User: The target is a HEPN domain-containing protein from Pseudomonadota, or possibly one domain of it, and the binder is a 90-residue minibinder.

Target: MTADSTPKHEIATELLEWAIHAFLSGSAYYSALHLAGAAEEIFAVYLRAPEHNLTPSVKSFTEGFLRISQPADDVERVKLEKWVIDRMNAPRNSVKHKKGHQDNFVEFNAEEESAEVINRAISNYFQLLGRLPLRILASIADFDAVRRVPCE

Starting binder: MSLEEIIEEFRERLEELQKKVDEADSIEAFKELIKEIRELFKELKEEIKEVEEEEDEDDEEINEEFRILKQLILHLKYLFYFIQLIIKMA

The predicted pose of the binder on its target:
Amino acid sequence: MTADSTPKHEIATELLEWAIHAFLSGSAYYSALHLAGAAEEIFAVYLRAPEHNLTPSVKSFTEGFLRISQPADDVERVKLEKWVIDRMNAPRNSVKHKKGHQDNFVEFNAEEESAEVINRAISNYFQLLGRLPLRILASIADFDAVRRVPCE
Amino acid sequence: MSLEEIIEEFRERLEELQKKVDEADSIEAFKELIKEIRELFKELKEEIKEVEEEEDEDDEEINEEFRILKQLILHLKYLFYFIQLIIKMA
């Protein structure tokens, strides 16, 4: 009857939930960063699927930033776009791999960088809520309560 | 209006907001979206409050619908955070 199979959106939801738990523990920010990064990517692929044709949070942010920054020409636009994307993805990528003998340290604020990746994963999750049978993540409210964002 | 109808209406509004965010091309456009989001926060919170005052807290189906409405509030909050970050960095 019954080959085991698990939809990848269920896996991404579990990864996001445990990223939030790791973050809230106060002592596992690199785990949070890695888990949220994986969830973010899985949800991003679902968003881009032809039946949804939606824009993942990283791309939405990058494109929005470019539209208001108004780079002078296409060359500057490409440079700025690449810089933004690289800056947004560097922390996630750096905890996943050691790229050679000289790559021995990470030097970013783990709490802040993991929170940013969790924010992007949550944003992707919310765009899919109601389109996929995603379970509700009560822990998002707990994360929001800790990560007060000024409404200035 | 029923909780199901409230949920469906606000899901549609959130989808429209997301599209507007993806199309906005100026700081002024993003600031207008902030205003729209604030009004939607007020509408959603008032609708939830009115239903809470009328509904039985022990009804399991009603409680699930309130959990969904809380998720819509959070979704809207994350759109607000997203726009604020773009405006701040500009």
């Amino acid at each position: 009857m019954t080959a085991d199979s698990t939809p990848k959106h269920e896996i991404a939801t579990e990864l996001l939930e445990w990223a939030i738990h790791a973050f809230l523990s106060g002592s596992a920010y690199y785990s949070a960063l890695h888990l949220a990064g994986a969830a973010e990517e899985i949800f991003a692929v679902y968003l881009r699927a032809p039946e949804h044709n939606l824009t993942p949070s990283v791309k939405s942010f990058t494109e929005g930033f470019l539209r208001i920054s108004q780079p002078a020409d296409d060359v500057e636009r490409v440079k700025l776009e690449k810089w933004v994307i690289d800056r947004m993805n560097a922390p996630r990528n750096s905890v996943k791999h050691k790229k050679g003998h000289q790559d021995n340290f990470v030097e970013f604020n783990a709490e802040e960088e993991s929170a940013e990746v969790i924010n992007r994963a949550i944003s992707n999750y919310f765009q899919l809520l109601g389109r996929l049978p995603l379970r509700i993540l009560a822990s998002i409210a707990d994360f929001d309560a800790v990560r007060r964002v000024p409404c200035e | 209006m029923s909780l199901e109808e409230i949920i469906e209406e606000f899901r549609e509004r959130l989808e429209e907001l997301q599209k507007k965010v993806d199309e906005a091309d100026s700081i002024e456009a993003f600031k207008e979206l902030i205003k729209e989001i604030r009004e939607l926060f007020k509408e959603l919170k008032e609708e939830i409050k009115e239903v809470e005052e009328e509904e039985d807290e022990d009804d399991e189906e009603i409680n699930e619908e309130f959990r969904i409405l809380k998720q819509l509030i959070l979704h809207l909050k994350y759109l607000f955070y997203f726009i604020q970050l773009i405006i701040k960095m500009a």

What is the site like?

Reply: It spans helices and loops, with hydrophobic target residues such as Phe61, Ile68, Phe126 and Ile140 alongside charged ones such as Arg67 and Asp144. Every structure and binding outcome here is computed, not measured.

User: In the binder, does tyrosine in place of Gln18, with glutamate in place of Gln71 and alanine in place of Leu74, compromise recognition of the target?

Reply: Yes, predicted recognition is severely compromised. Originally, Gln18 in helix 1 touches target Gln127, while in helix 3 Gln71 meets target Ile136 and Leu74 sits against target Phe126, Ile140, Ala141 and Asp144. The mutant has no reliable placement. Lost hydrophobic bulk could matter, but no replacement can be singled out.

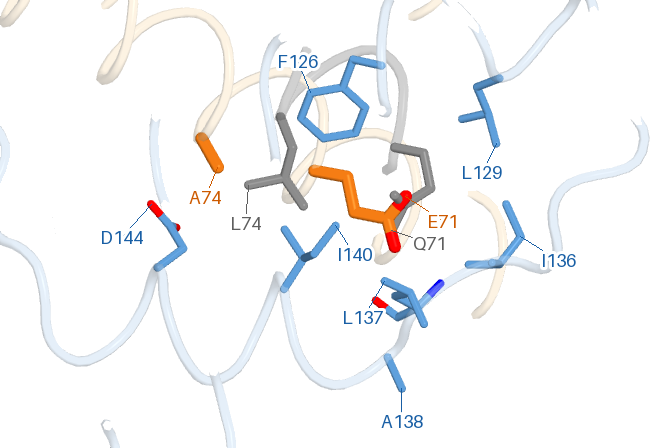
Binder Gln71 to glutamate and Leu74 to alanine near target Phe126, Ile136 and Ile140, with old side chains gray, new ones orange and target residues blue. These views use one predicted model apiece and draw its polar contacts as dashes; the text follows the consensus of the predictions, so the two can differ.

User: Say what valine in place of Leu74 does to the interaction.

Reply: It greatly loosens the modelled interaction. Valine keeps the other partners but misses target Ala141, and binder Gln18 and Tyr81 lose contacts too. This patch probably needs leucine's reach, and valine also suits helices less well.

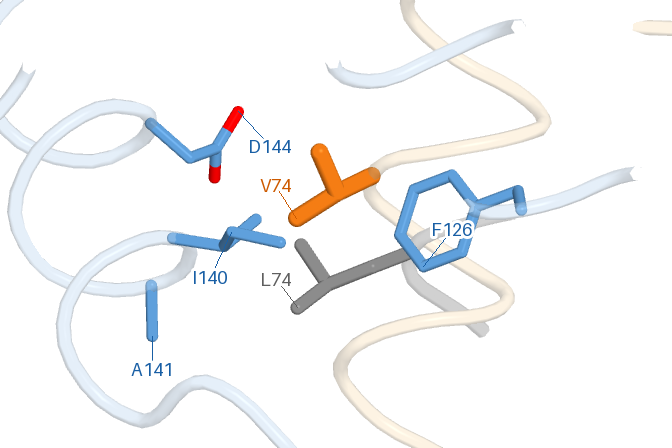
Binder Leu74 to valine, with target Phe126, Ile140, Ala141 and Asp144.

User: Categorise phenylalanine in place of Tyr78: affinity-enhancing, affinity-reducing or affinity-neutral.

Reply: Affinity-enhancing, by prediction. This helix 3 ring keeps target Asn119, Ile122 and Phe126 and adds Ile140, Phe143 and Asp144. Without its hydroxyl, it may settle better into the largely hydrophobic pocket. Binder Leu74 loses target Ile140, while binder Arg38 gains target Glu152. This mutant becomes the working design.

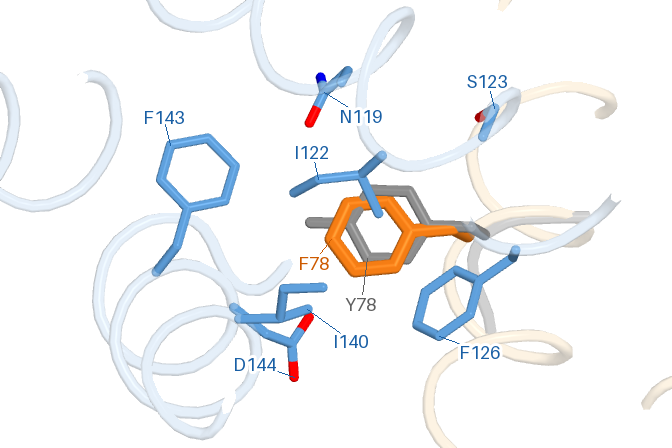
Binder Tyr78 to phenylalanine, with target Ile122, Phe126, Ile140 and Phe143.

User: Should the combination of isoleucine in place of Gln71, leucine in place of Lys77 and aspartate in place of Met89 be avoided?

Reply: Yes, predicted binding drops sharply, leaving no dependable pose. In the working design, these helix 3 residues respectively touch target Ile136, form a salt bridge with target Asp144, and lie against target Phe61 and Phe65. Removing the bridge or placing a charge beside aromatic rings could each be costly.

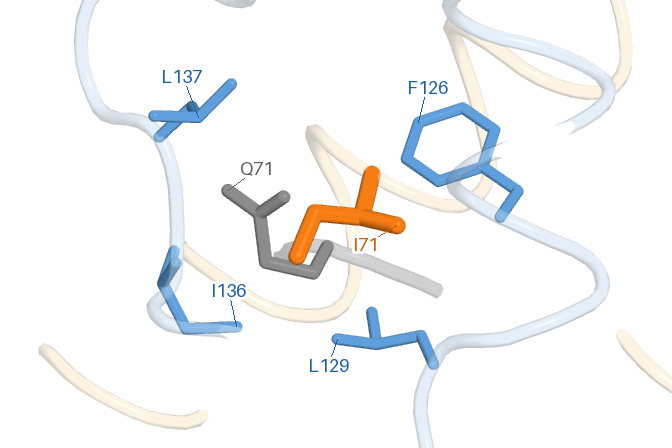
Binder Gln71 to isoleucine, with target Phe126, Leu129 and Ile136.

User: Does recognition suffer with leucine in place of Phe78, tyrosine in place of Phe80 and leucine in place of Tyr81?

Reply: Yes, it weakens in the model. Leu78 gives up target Ile140, Phe143 and Asp144. Tyr80 keeps target Cys151, adds Val149 and hydrogen-bonds to the Pro150 backbone, while Leu81 retains target Val149. Several helix 1 contacts also vanish. A less well-filled pocket at binder position 78 is a plausible cause, though not isolated.

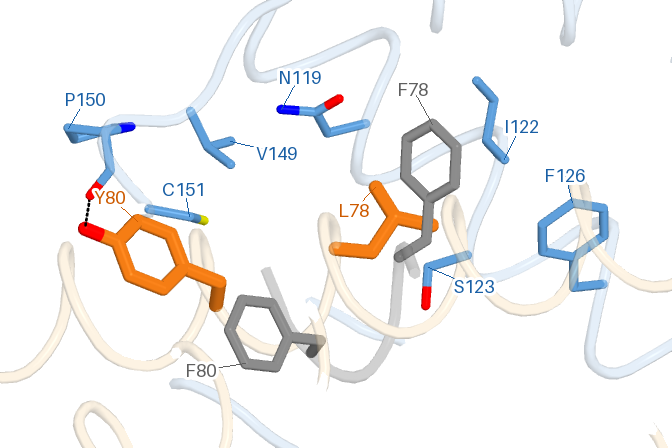
Binder Phe78 to leucine and Phe80 to tyrosine, with target Ile122, Phe126, Pro150 and Cys151.

User: What does glutamate in place of Tyr81 do to the interaction?

Reply: Nothing notable; the predicted interaction holds. Glutamate still touches target Val149 and forms a salt bridge with target Arg147, perhaps just offsetting the lost ring. The working design keeps tyrosine.

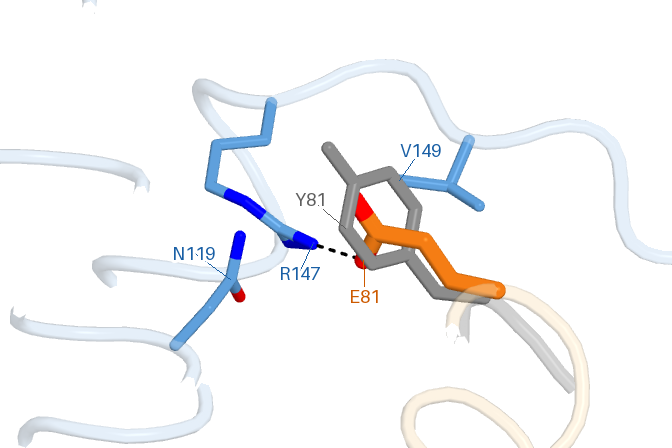
Binder Tyr81 to glutamate, with target Arg147 and Val149.

User: How would you categorise arginine in place of His75?

Reply: As affinity-reducing in the predictions. Both side chains reach target Phe126 from helix 3, but binder Glu15, Gln18 and Asp22 lose their links to target Arg131, Gln127 and Ser60, respectively. The longer, charged side chain may disturb how helix 1 sits.

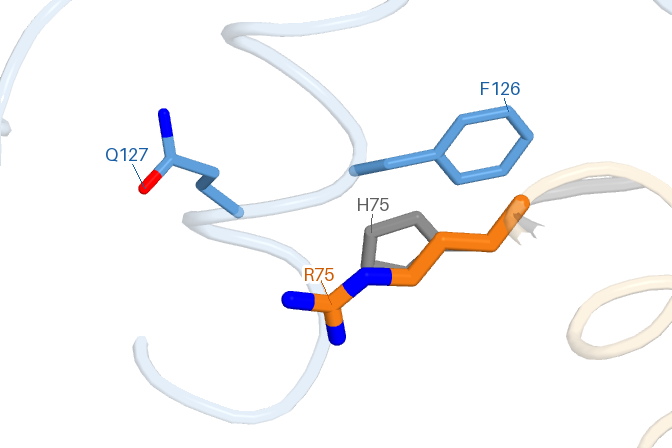
Binder His75 to arginine, with target Phe126 and Gln127.

User: Should I avoid tyrosine in place of binder Arg67 together with arginine in place of His75 and leucine in place of Phe80?

Reply: Yes, computed binding drops. In helix 3, Tyr67 rests on target Ile136, which arginine only grazes. Arg75 adds a hydrogen bond to the target Phe126 backbone, and Leu80 keeps target Cys151. These contacts don't explain the drop, though Arg75 is also unfavorable alone.

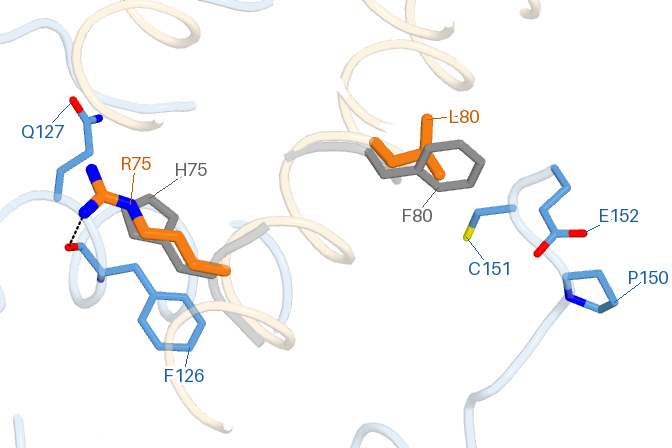
Binder His75 to arginine and Phe80 to leucine, with target Phe126 and Cys151.

User: Is recognition compromised by asparagine in place of both Glu15 and Asp22, plus tyrosine in place of Phe41?

Reply: No, predicted recognition improves. In helix 1, Asn15 gives up the salt bridge to target Arg131, while Asn22 preserves hydrogen bonds to target Ser60 and, through a backbone contact, target Arg67. In helix 2, Tyr41 keeps target Cys151 and gains a hydrogen bond to target Glu152, which binder Arg38 no longer touches. The new hydroxyl may help, but the credit belongs to the set, which carries forward in the working design.

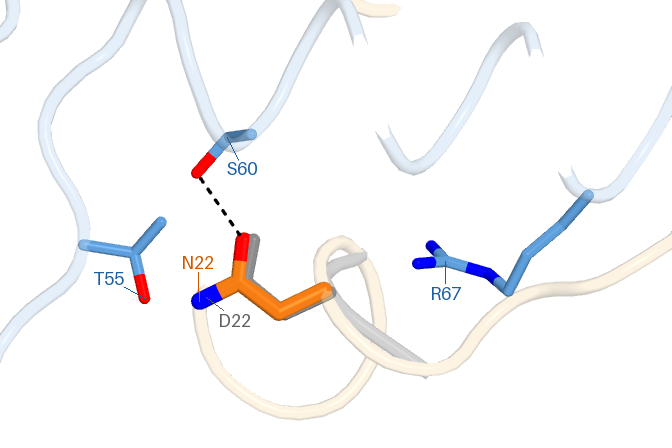
Binder Asp22 to asparagine, with target Thr55, Ser60 and Arg67.

User: Say what leucine in place of Ile87 does to the interaction.

Reply: The modelled interaction holds. Neither side chain at this helix 3 position makes lasting contact with the target, and isoleucine stays.

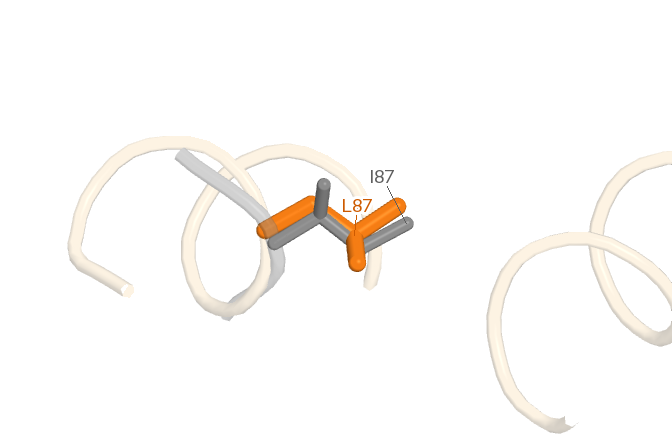
Binder Ile87 to leucine, with no target residue near enough to draw.

User: Categorise glutamate in place of Tyr81 in this working design.

Reply: Affinity-neutral again, by prediction. Tyrosine now touches target Asn119 and Val149. Glutamate keeps Val149 but trades Asn119 for the salt bridge with target Arg147, apparently an even exchange. It is not adopted.

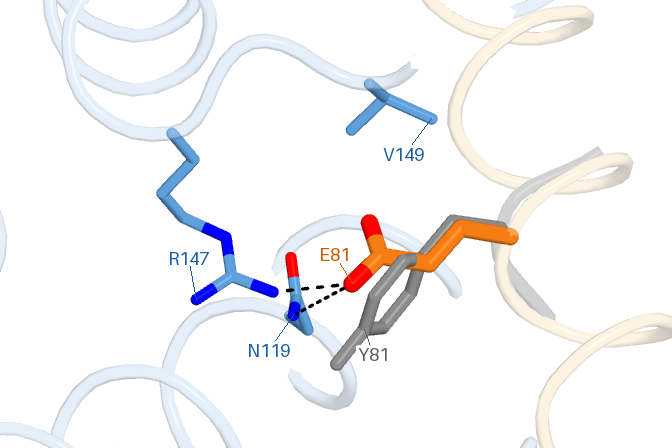
Binder Tyr81 to glutamate, with target Asn119, Arg147 and Val149.

User: Should glutamate in place of binder Arg67, with histidine in place of Phe82 and leucine in place of Ile87, be avoided?

Reply: Not necessarily; the set is predicted to be neutral. Binder position 67 still only brushes target Ile136, and 87 has no stable partner. His82, in helix 3, keeps target Ser60 and Phe61, adds Ser57 and hydrogen-bonds to Ser60, possibly balancing its lower hydrophobicity. The working design is unchanged.

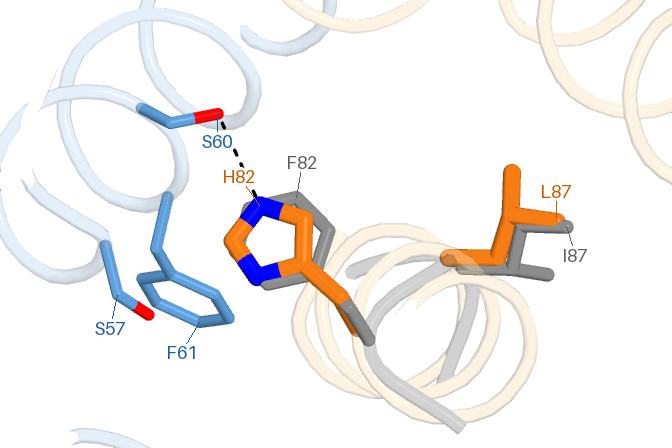
Binder Phe82 to histidine and Ile87 to leucine, with target Ser57, Ser60 and Phe61.

User: Does tyrosine in place of Ser26 compromise recognition?

Reply: Yes, predicted recognition is compromised. Either residue in this binder loop only skims target Ile68, so the contacts offer no explanation. Serine may better support the start of helix 2.

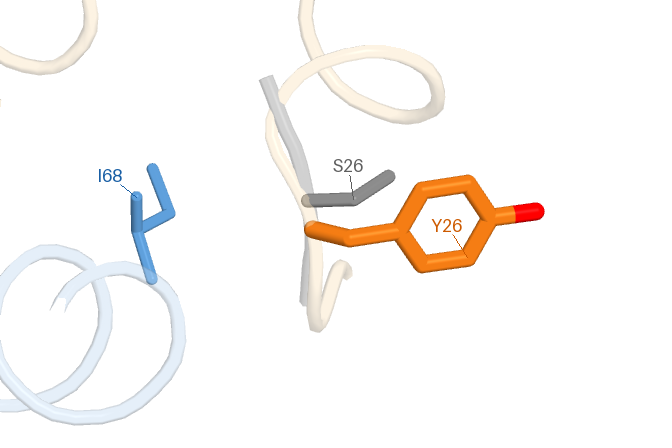
Binder Ser26 to tyrosine, with target Ile68.

User: What does glutamine in place of Glu23 do to the interaction?

Reply: Little, according to the model. Both side chains hardly reach target Arg67 from helix 1, so the charge probably contributes little. Glutamate stays.

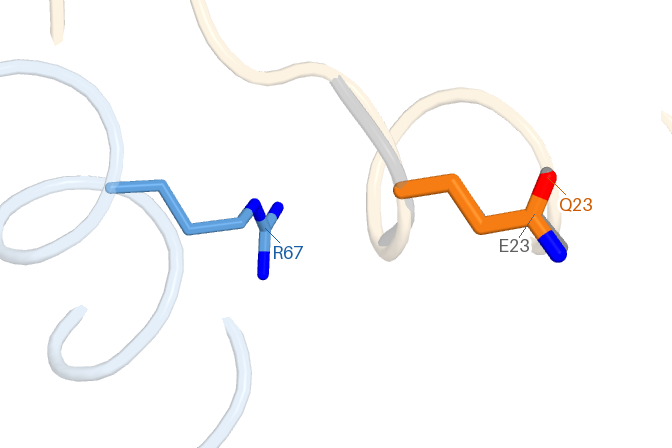
Binder Glu23 to glutamine, with target Arg67.

User: Categorise arginine in place of Lys42, combined with leucine in place of binder Ile68 and histidine in place of Phe82.

Reply: Predicted affinity-neutral. Position 42, in helix 2, has no consistent target contact either way. Leu68, in helix 3, goes beyond isoleucine's faint touch on target Ile136 to rest on it and Leu129. His82 again hydrogen-bonds to target Ser60. The extra contacts bring no clear gain, so none of these carries forward.

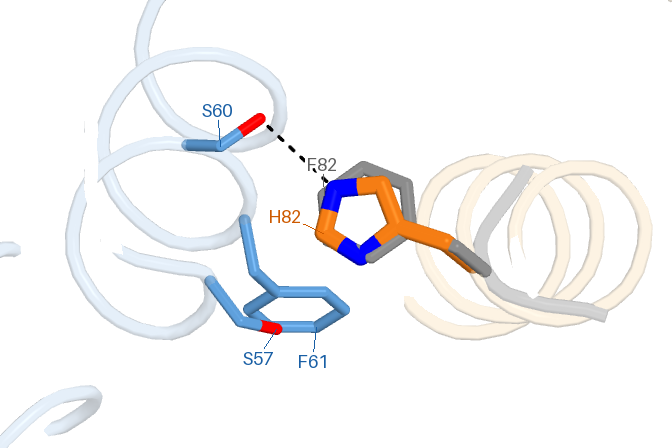
Binder Phe82 to histidine, with target Ser57, Ser60 and Phe61.

User: Which design is best overall?

Reply: The one carrying Asn15, Asn22, Tyr41 and Phe78. It is predicted to bind better than the start, with a confidently modelled interface.

Its sequence: MSLEEIIEEFRERLNELQKKVNEADSIEAFKELIKEIRELYKELKEEIKEVEEEEDEDDEEINEEFRILKQLILHLKFLFYFIQLIIKMA

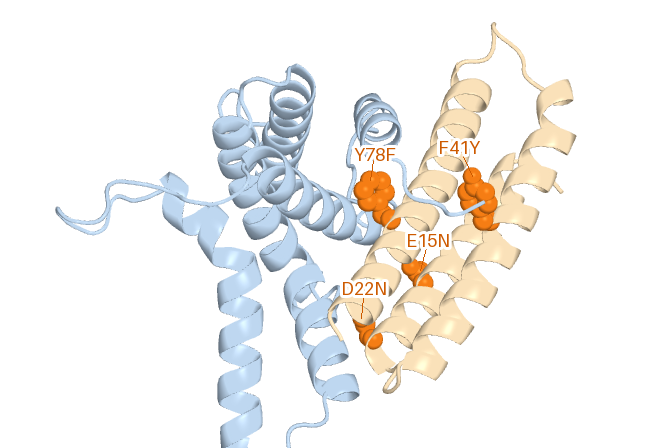
The final complex, with the target pale blue, the binder pale orange and side chains that differ from the start as orange spheres.

User: What does this target want from a binder?

Reply: The predictions favor a largely hydrophobic helix 3 face, with leucine at 74 and phenylalanine at 78 around target Phe126 and Ile140, and histidine at 75. Binder Phe82, Leu85, Ile86 and Met89 cover target Phe61, and Lys77 pairs with target Asp144, though none of these is tested alone. Asn15, Asn22 and Tyr41 are favored as a group, with the last two hydrogen-bonding to the target.

Binder positions 23, 81 and 87 tolerate the replacements tried, as does 82 within combinations, and an added salt bridge or hydrogen bond does not guarantee a predicted gain. The models argue against shortening Leu74, restoring the hydroxyl at 78, or placing arginine at 75 or tyrosine at 26.